Substitutions at the interface of a nanobody designed against YafQ

The starting design is a 126-residue nanobody, modelled with all three CDR loops against a largely helical face of its target, the mRNA interferase YafQ. Every structure and every change in binding described here comes from computation, with nothing measured at the bench.

Target sequence: MELKLSGQFKKDLKRYKHNREKLRDLKRILTCLQATGAVPLAYNPHKLTGEYEGCLECHIQSDFLLIWYDKQKPVIKLLRLGTHSELFKKY

Starting nanobody: QVQLVESGGGLVQPGGSLRLSCAASGFTSVLDQMYAIGWFRQAPGQGLEAVAAINELLDWTYYADSVKGRFTISRDNSKNTLYLQMNSLRAEDTAVYYCAAEFFGFGGSASAVDYWGQGTLVTVSS

Backbone model:
């Protein structure tokens, strides 16, 4: 699969640049996503509704989420990274 | 295939300067481009020490306290080539310098490094 980073994902990622544990867990998930197009079931991947209709989400940690869009395979677009409050804030 | 190739080592007197180069190739996927690239060094009889690294994606730069103000890491516009400008060299800078790549940034542990170069020897001696 070919991963593509949205501009907002890059901004989200920078907030965590000093959090080695979260970045290590993210690497594990992104490696699987690039290799297979899927996230391991242990991370509870599921489809979103509402604001992110048609996107997928998983729990890297209990309150550390990845949102991606996989409907244009072999391209997978990484959209958001962060906590529930950060990602579902209205603007 | 990811490959790191160092050059620019040699013998220099205290107070002198050297510039190390690291030619990085095979970083073709976006995941590969998320790596910080930089330098570790190993002095005789010592462990590996992180020296300097850069991750342009995260606007992130690292320098060890022992080299701050003396060493500068930079990247060439020709892509995939990093330079370590080493000024005001001291005897304690004598080491084998390894180009290295670690995901997102250098944490200070060599065990977290995914890719290593072959090493280039820097000797600082009168």
């Amino acid at each position: 699969m070919e991963l593509k980073l949205s501009g907002q994902f890059k901004k989200d990622l920078k907030r965590y640049k000093h959090n080695r544990e979260k970045l290590r867990d993210l690497k594990r998930i992104l490696t699987c996503l690039q290799a297979t197009g899927a996230v391991p079931l242990a991370y509870n991947p599921h489809k979103l509704t509402g604001e992110y209709e048609g996107c997928l989400e998983c729990h890297i940690q209990s309150d550390f989420l990845l949102i991606w869009y996989d409907k244009q395979k072999p391209v997978i677009k990484l959209l958001r990274l962060g906590t529930h409050s950060e990602l579902f804030k209205k603007y | 295939q990811v490959q790191l190739v160092e050059s620019g080592g040699g013998l220099v007197q205290p107070g002198g300067s050297l510039r190390l180069s690291c030619a990085a190739s095979g970083f073709t996927s976006v995941l590969d481009q998320m790596y910080a690239i930089g330098w570790f060094r190993q002095a005789p009889g010592q462990g590996l020490e992180a020296v300097a690294a850069i991750n342009e994606l995260l606007d992130w730069t690292y320098y060890a306290d022992s080299v701050k103000g003396r060493f500068t890491i930079s990247r060439d516009n020709s892509k995939n080539t990093l330079y370590l400008q080493m000024n005001s060299l001291r005897a304690e800078d004598t080491a084998v310098y390894y180009c290295a790549a670690e995901f997102f940034g250098f944490g200070g542990s060599a065990s977290a490094v995914d890719y290593w170069g072959q090493g280039t020897l820097v000797t600082v001696s009168s």

Residues are numbered sequentially along each chain, without an antibody numbering scheme. In CDR1, Ser29 hydrogen-bonds to target Gln34, while Val30, Leu31 and Met34 cover a patch built around the target's Leu3, Leu5 and Leu30. In CDR2, Leu57 and Leu58 lie against target leucines and lysines, and Asp59 pairs with target Lys14. CDR3 puts Phe103 on target Lys27 and Phe104 among target Leu13, Leu23 and Leu26, while its Glu102 and Asp114 form salt bridges to target Arg20 and Lys27, respectively. Each variant is made from, and compared with, the best design so far, which I call the reference.

For the S29G and F103R variant, the interface with the target is predicted to bind far worse. The substitutions remove the hydroxyl that bonds to target Gln34 and put a positive charge where a ring rested on target Lys27. Repulsion is plausible, but the variant has no reliable placement on the target, and the two effects cannot be separated.

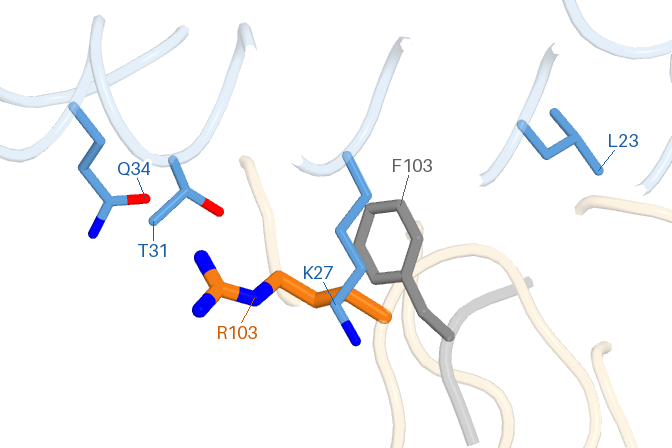
F103R beside target Leu23, Lys27, Thr31 and Gln34, with the old side chain gray, the new one orange and target residues blue. Throughout, dashed lines are the polar contacts of just the one model drawn; the text counts only contacts that most of the models share.

Predicted binding strength for the S29N and L58E variant is far lower than for the reference. Ser29 bonds to target Gln34 and Leu58 lies against target Leu13 and Lys14, but where their replacements sit is uncertain. I suspect that a carboxylate is a poor cover for a leucine, even with a lysine nearby.

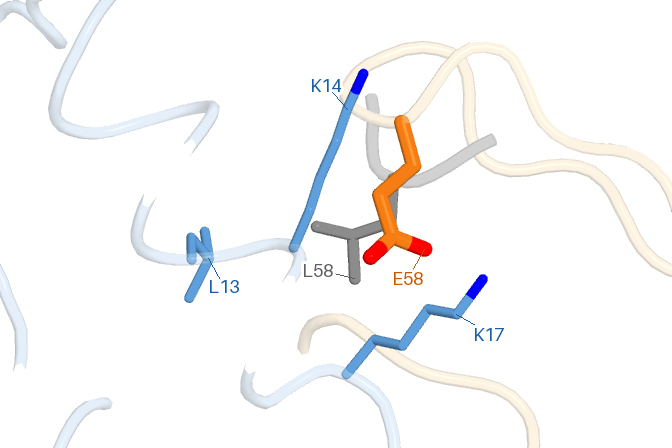
L58E with target Leu13, Lys14 and Lys17.

With L57D alone, the computed call is greatly weakened binding. Leu57 normally rests on target Leu5 and Lys10, and with aspartate no convincing complex emerges. The likely reading is that this site needs nonpolar contact, which a lysine's long stem can share in, more than it needs an opposite charge.

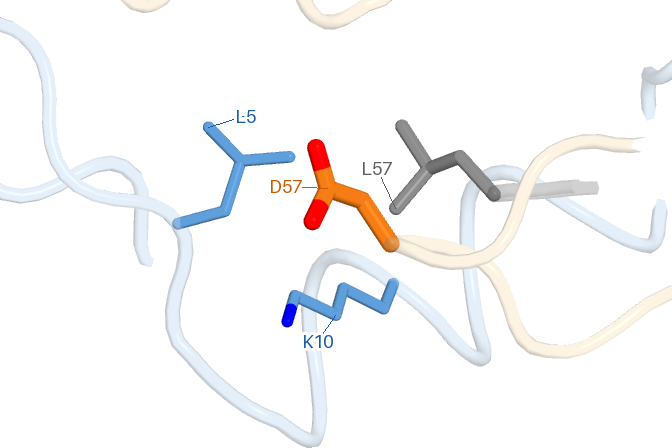
L57D with target Leu5 and Lys10.

Applied to the reference, V30Q with F103H strongly disfavors predicted binding. Val30 on target Leu3 and Leu5, and Phe103 on target Lys27, both give way to more polar side chains. Either could be costly, and the docking is too uncertain to say which.

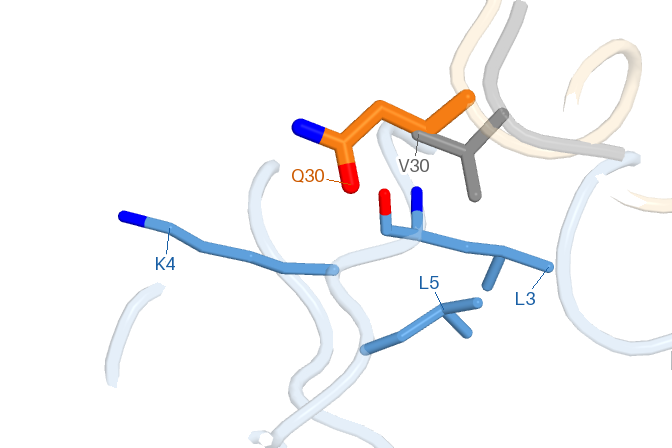
V30Q, laid onto the earlier design's pose, with target Leu3, Lys4 and Leu5.

The L58E and G107Y variant is expected to bind far worse. It gives up the leucine on target Leu13 and Lys14 and adds a large ring where Gly107 only grazed target Arg20. No dependable pose results. Both variants carrying Glu58 fare badly, which casts suspicion on it without isolating it.

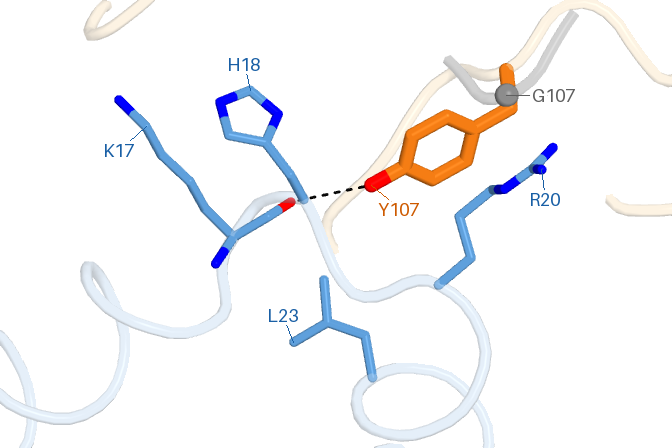
G107Y with target Lys17, His18, Arg20 and Leu23.

Modelled binding for L57A with D59G falls far below the reference. Alanine has little of leucine's reach toward target Leu5 and Lys10, and glycine cannot keep the salt bridge to target Lys14. Glycine may also loosen CDR2, though without a trustworthy complex that remains a guess.

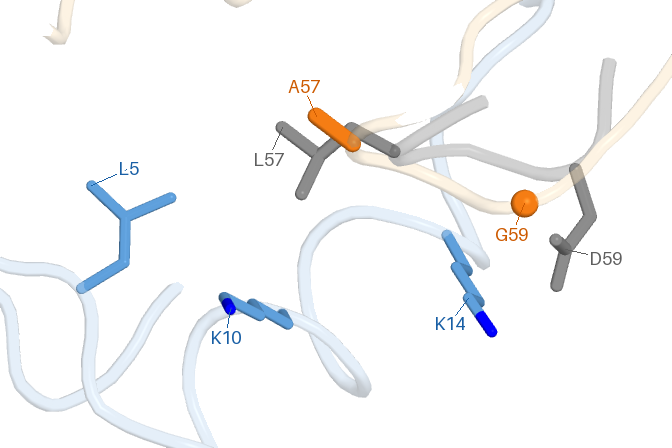
L57A and D59G with target Leu5, Lys10 and Lys14.

For W60Y with F103W, the prediction is improved binding. Trp60 only brushed target Lys17 and His18, and Tyr60 makes no persistent contact. Trp103 stays on target Lys27, and the binder's Leu31 picks up target Leu3. The broader indole may cover the lysine's stem better, although neither substitution is tested alone. Both are carried forward in the new reference.

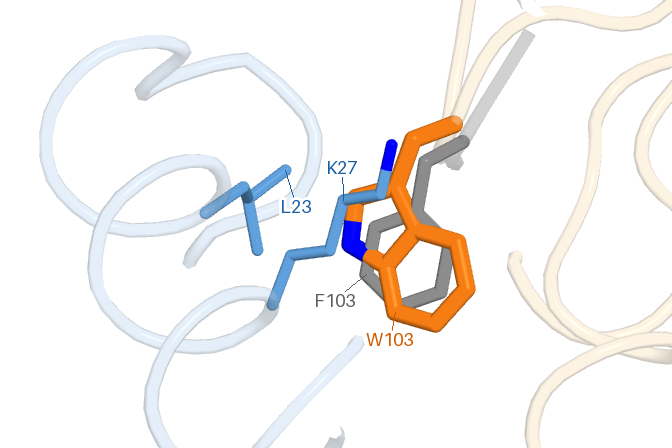
F103W with target Leu23 and Lys27.

Introduced into this reference, L57N disfavors binding in the model. Leucine's packing against target Leu5 and Lys10 is replaced by a glancing contact with target Lys14. Elsewhere, target Leu30 loses the binder's Met34 and gains its Trp103. Since asparagine is neutral, the earlier trouble with aspartate probably goes beyond charge to the loss of a hydrophobic side chain.

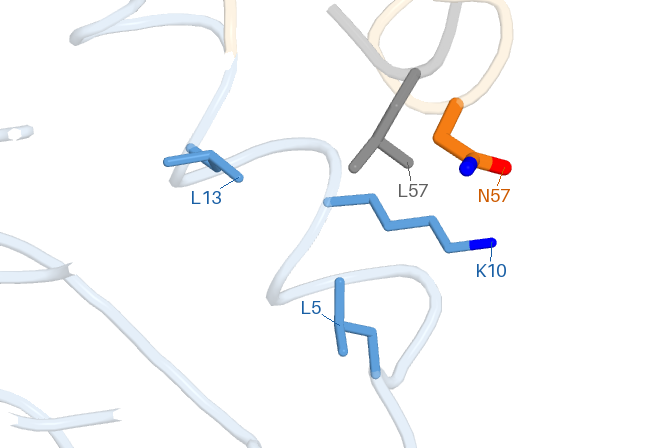
L57N with target Leu5, Lys10 and Leu13.

For the E102Q and W103L variant, the interface is predicted to bind worse. The salt bridge from Glu102 to target Arg20 dwindles to a marginal touch by glutamine. Leu103 still meets target Lys27, and the binder's Tyr60 gains target His18. The lost charge pair is the most visible cost, but the smaller side chain at 103 may contribute.

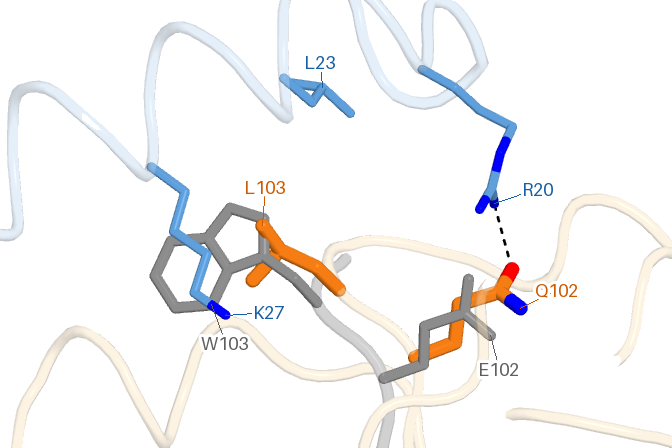
W103L and E102Q with target Arg20, Leu23 and Lys27.

Computed binding strength for M34V with L58V is lower than for the reference. Met34 reached target Leu5 and Leu30, whereas Val34 holds no consistent contact. Val58 keeps target Lys14 but lets go of Leu13 and Lys17. Both positions remain hydrophobic, so the missing ingredient appears to be length.

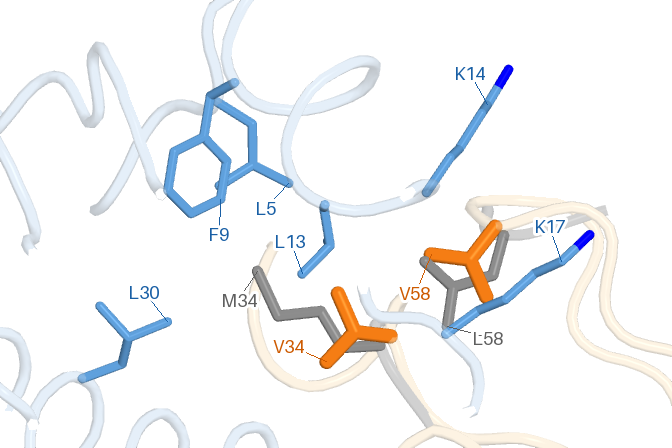
L58V and M34V with target Leu5, Phe9, Leu13, Lys14, Lys17 and Leu30.

With D114W, the call is weaker predicted binding. Tryptophan lies against target Lys27, the same residue that aspartate held in a salt bridge. With the binder's Trp103 already on that lysine, a second ring is apparently worth less than a partner for its charged tip.

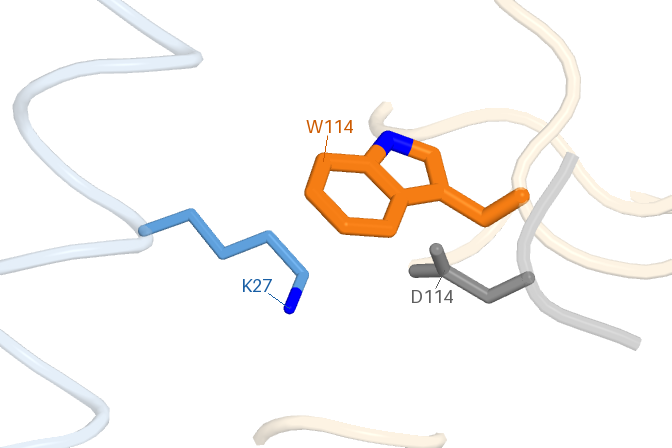
D114W with target Lys27.

Applied to the reference, G105F is predicted to be about neutral for binding. Glycine's backbone hydrogen bond to target Arg20 is exchanged for ring packing on target Leu13, Lys14 and Lys17. Other contacts reshuffle: the binder's Leu57 gains a backbone hydrogen bond to target Lys10, for instance, while its Val30 leaves target Leu5. Gains and losses seem to cancel, and Gly105 stays.

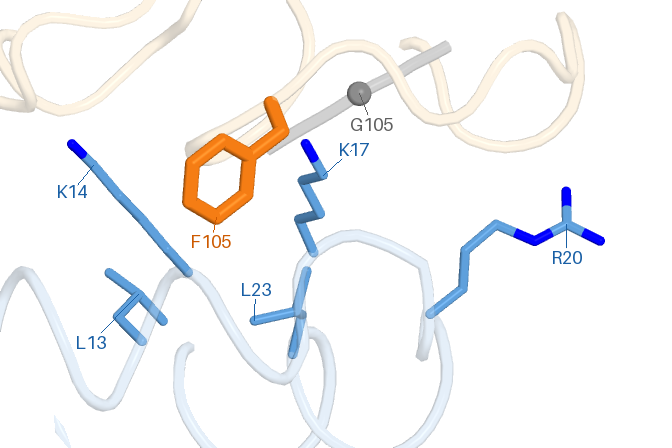
G105F with target Leu13, Lys14, Lys17, Arg20 and Leu23.

For the L31I and A112Y variant, the modelled interface binds better. Ile31 keeps leucine's contacts with target Leu3, Leu30 and Gln34 and adds Thr31. Tyr112 reaches target Arg20, where alanine had no lasting contact. The binder's Tyr35 now hydrogen-bonds to target Lys27 and its Trp103 extends onto target Leu23 and Leu26, although Met34 slips off target Leu30 and Leu57 off target Lys10. The benefit may lie in this wider settling as much as in either side chain. Both substitutions join the reference.

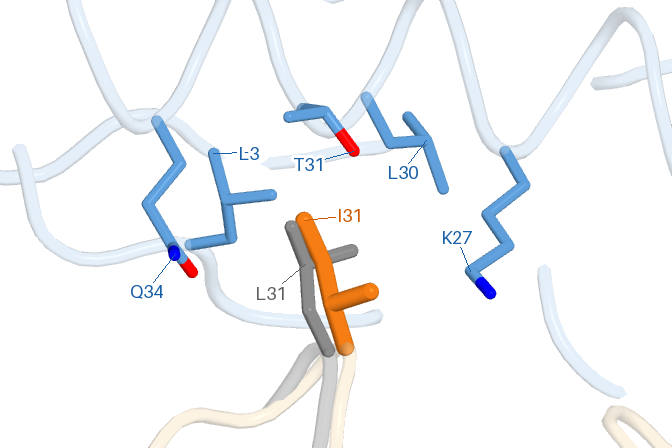
L31I with target Leu3, Lys27, Leu30, Thr31 and Gln34.

Expected binding strength for L57N, tried in this new background, is lower than for the reference. Here Leu57 only skims target Leu5 and Lys10, and Asn57 skims Lys10 alone. So small a difference hardly explains the result, but it agrees with the earlier preference for leucine.

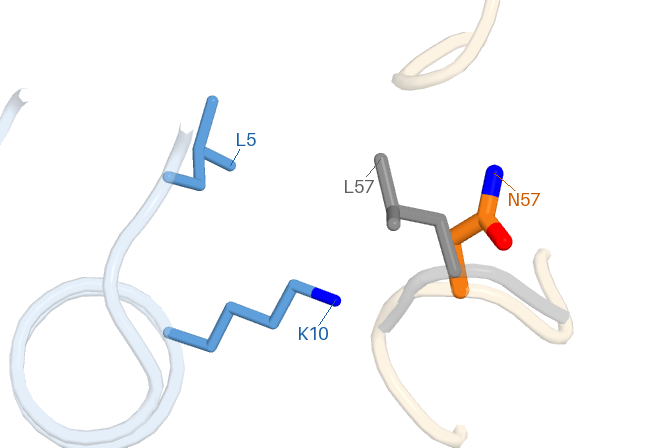
L57N with target Leu5 and Lys10.

For F104V, the computed call is greatly improved binding. Phe104 touched target Leu13, Lys14, Lys17 and Leu23, and valine retains all but Lys14. Meanwhile the binder's Ile31 gains target Lys27, Met34 recovers target Leu30 and Leu57 recovers target Lys10, though Val30 loses target Leu5. My inference is that the ring was too bulky here, and that a compact hydrophobe lets the other loops seat more closely. Val104 becomes part of the reference.

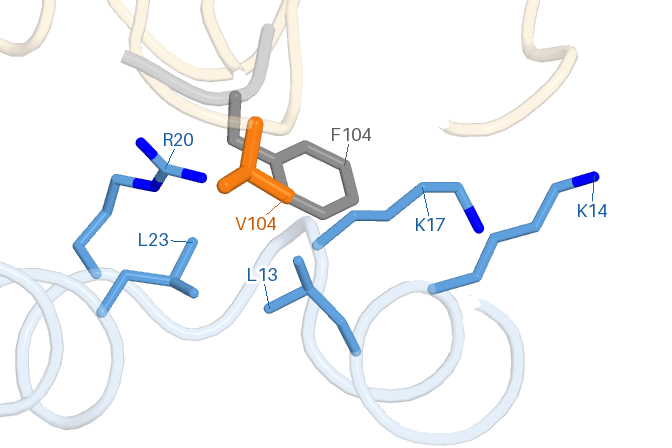
F104V with target Leu13, Lys14, Lys17, Arg20 and Leu23.

Added to that reference, Y35W with G105E strongly disfavors predicted binding. Trp35 lacks tyrosine's hydroxyl and loses the hydrogen bond to target Lys27. Gly105 lightly touched target Lys17 and Arg20, and Glu105 leans on Lys17 without forming a salt bridge. In CDR1, Ser29 gains a hydrogen bond to target Gln34, but Ile31 loses target Lys27 and Thr31, and Met34 loses target Leu30. That loop seems partly unseated, by either substitution or both.

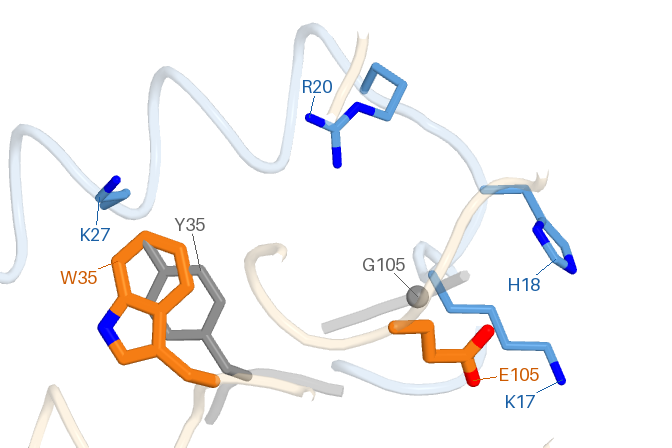
G105E and Y35W with target Lys17, His18, Arg20 and Lys27.

The S29T variant is predicted to bind much as the reference does. Serine is by now scarcely in contact with target Gln34, and threonine, with its extra methyl group, settles against it. That small addition apparently counts for little, and Ser29 is retained.

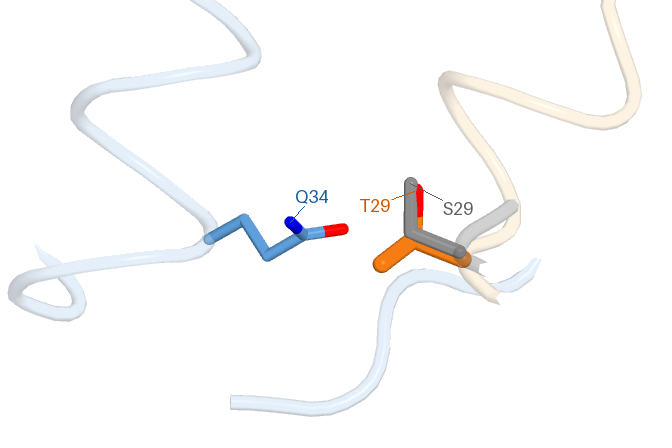
S29T with target Gln34.

Modelled binding strength for W103V is far lower than for the reference. Trp103 spans target Leu23, Leu26, Lys27 and Leu30 and makes a backbone hydrogen bond to target Arg20, whereas valine keeps only Lys27. The binder's Met34 also loses target Leu5, and its Asp59 loses a backbone hydrogen bond to target Lys14. Valine suits the neighboring position, but here it seems far too small to span the helix face.

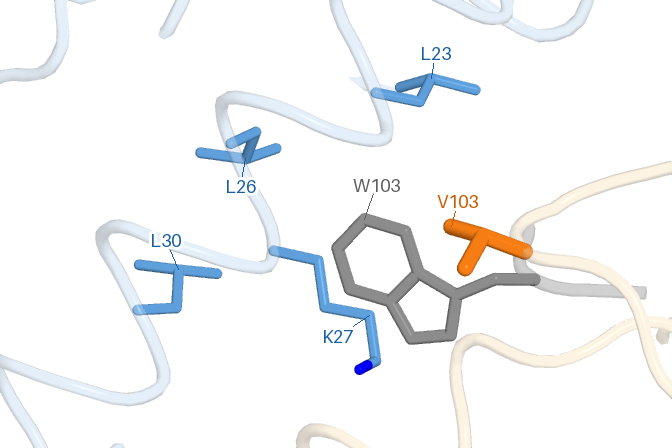
W103V with target Leu23, Leu26, Lys27 and Leu30.

With V104Y and D114H, the prediction is weakened binding. Tyr104 meets the same target residues as valine, Leu13, Lys17 and Leu23, while His114 forfeits the salt bridge to target Lys27. Despite some gains elsewhere, the binder's Leu57 and Leu58 both leave target Lys10, and Leu58 loses its backbone hydrogen bond to target Lys14. Renewed bulk at 104 and lost charge at 114 each fit earlier results, so both may contribute.

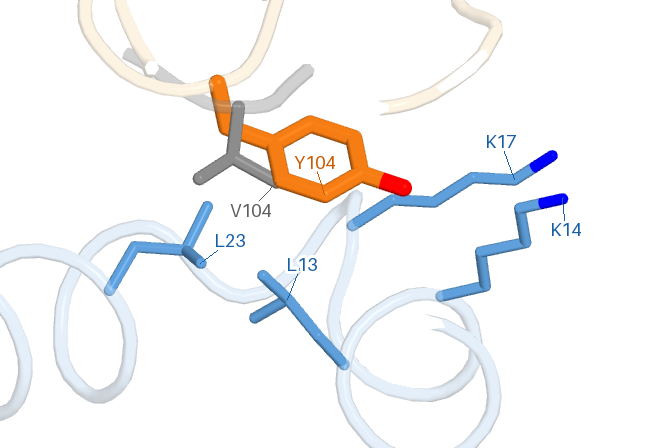
V104Y with target Leu13, Lys14, Lys17 and Leu23.

The best design overall is therefore the one carrying L31I, W60Y, F103W, F104V and A112Y. It is predicted to bind far better than the starting nanobody, and its interface is modelled with confidence.

Final nanobody: QVQLVESGGGLVQPGGSLRLSCAASGFTSVIDQMYAIGWFRQAPGQGLEAVAAINELLDYTYYADSVKGRFTISRDNSKNTLYLQMNSLRAEDTAVYYCAAEWVGFGGSASYVDYWGQGTLVTVSS

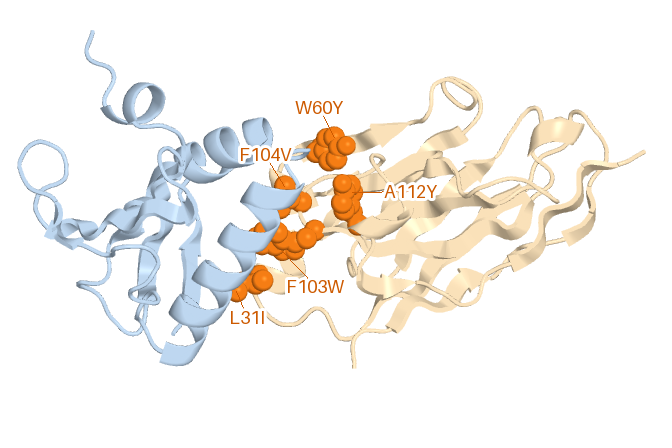
The whole final complex, with the target pale blue, the binder pale orange and the side chains that differ from the start as orange spheres.

On this face of YafQ, the predictions favor a binder that covers the leucines with hydrophobic side chains of well-matched size and pairs acids with particular basic residues. In CDR3 that means a broad tryptophan at 103, across target Leu23, Leu26, Lys27 and Leu30, next to a compact valine at 104. Around them, Glu102 and Tyr112 engage target Arg20, while Asp114 and CDR1's Tyr35 engage target Lys27. The remaining nonpolar cover comes mainly from the binder's Val30, Ile31, Met34, Leu57 and Leu58. The evidence is cleanest at binder positions 57, 103, 104 and 114, where single substitutions shift the outcome, while the other preferences rest on paired changes. Threonine at 29 and phenylalanine at 105 are tolerated without evident gain.

The predictions argue against polar replacements for the binder's hydrophobic contacts, against shortening positions 34 and 58 together, and against shrinking 103, restoring a ring at 104 or giving up the CDR3 salt bridges. Nor is a nearby target lysine reason enough to add an acid, since this surface often seems to want packing against the lysine's stem more than a partner for its charge.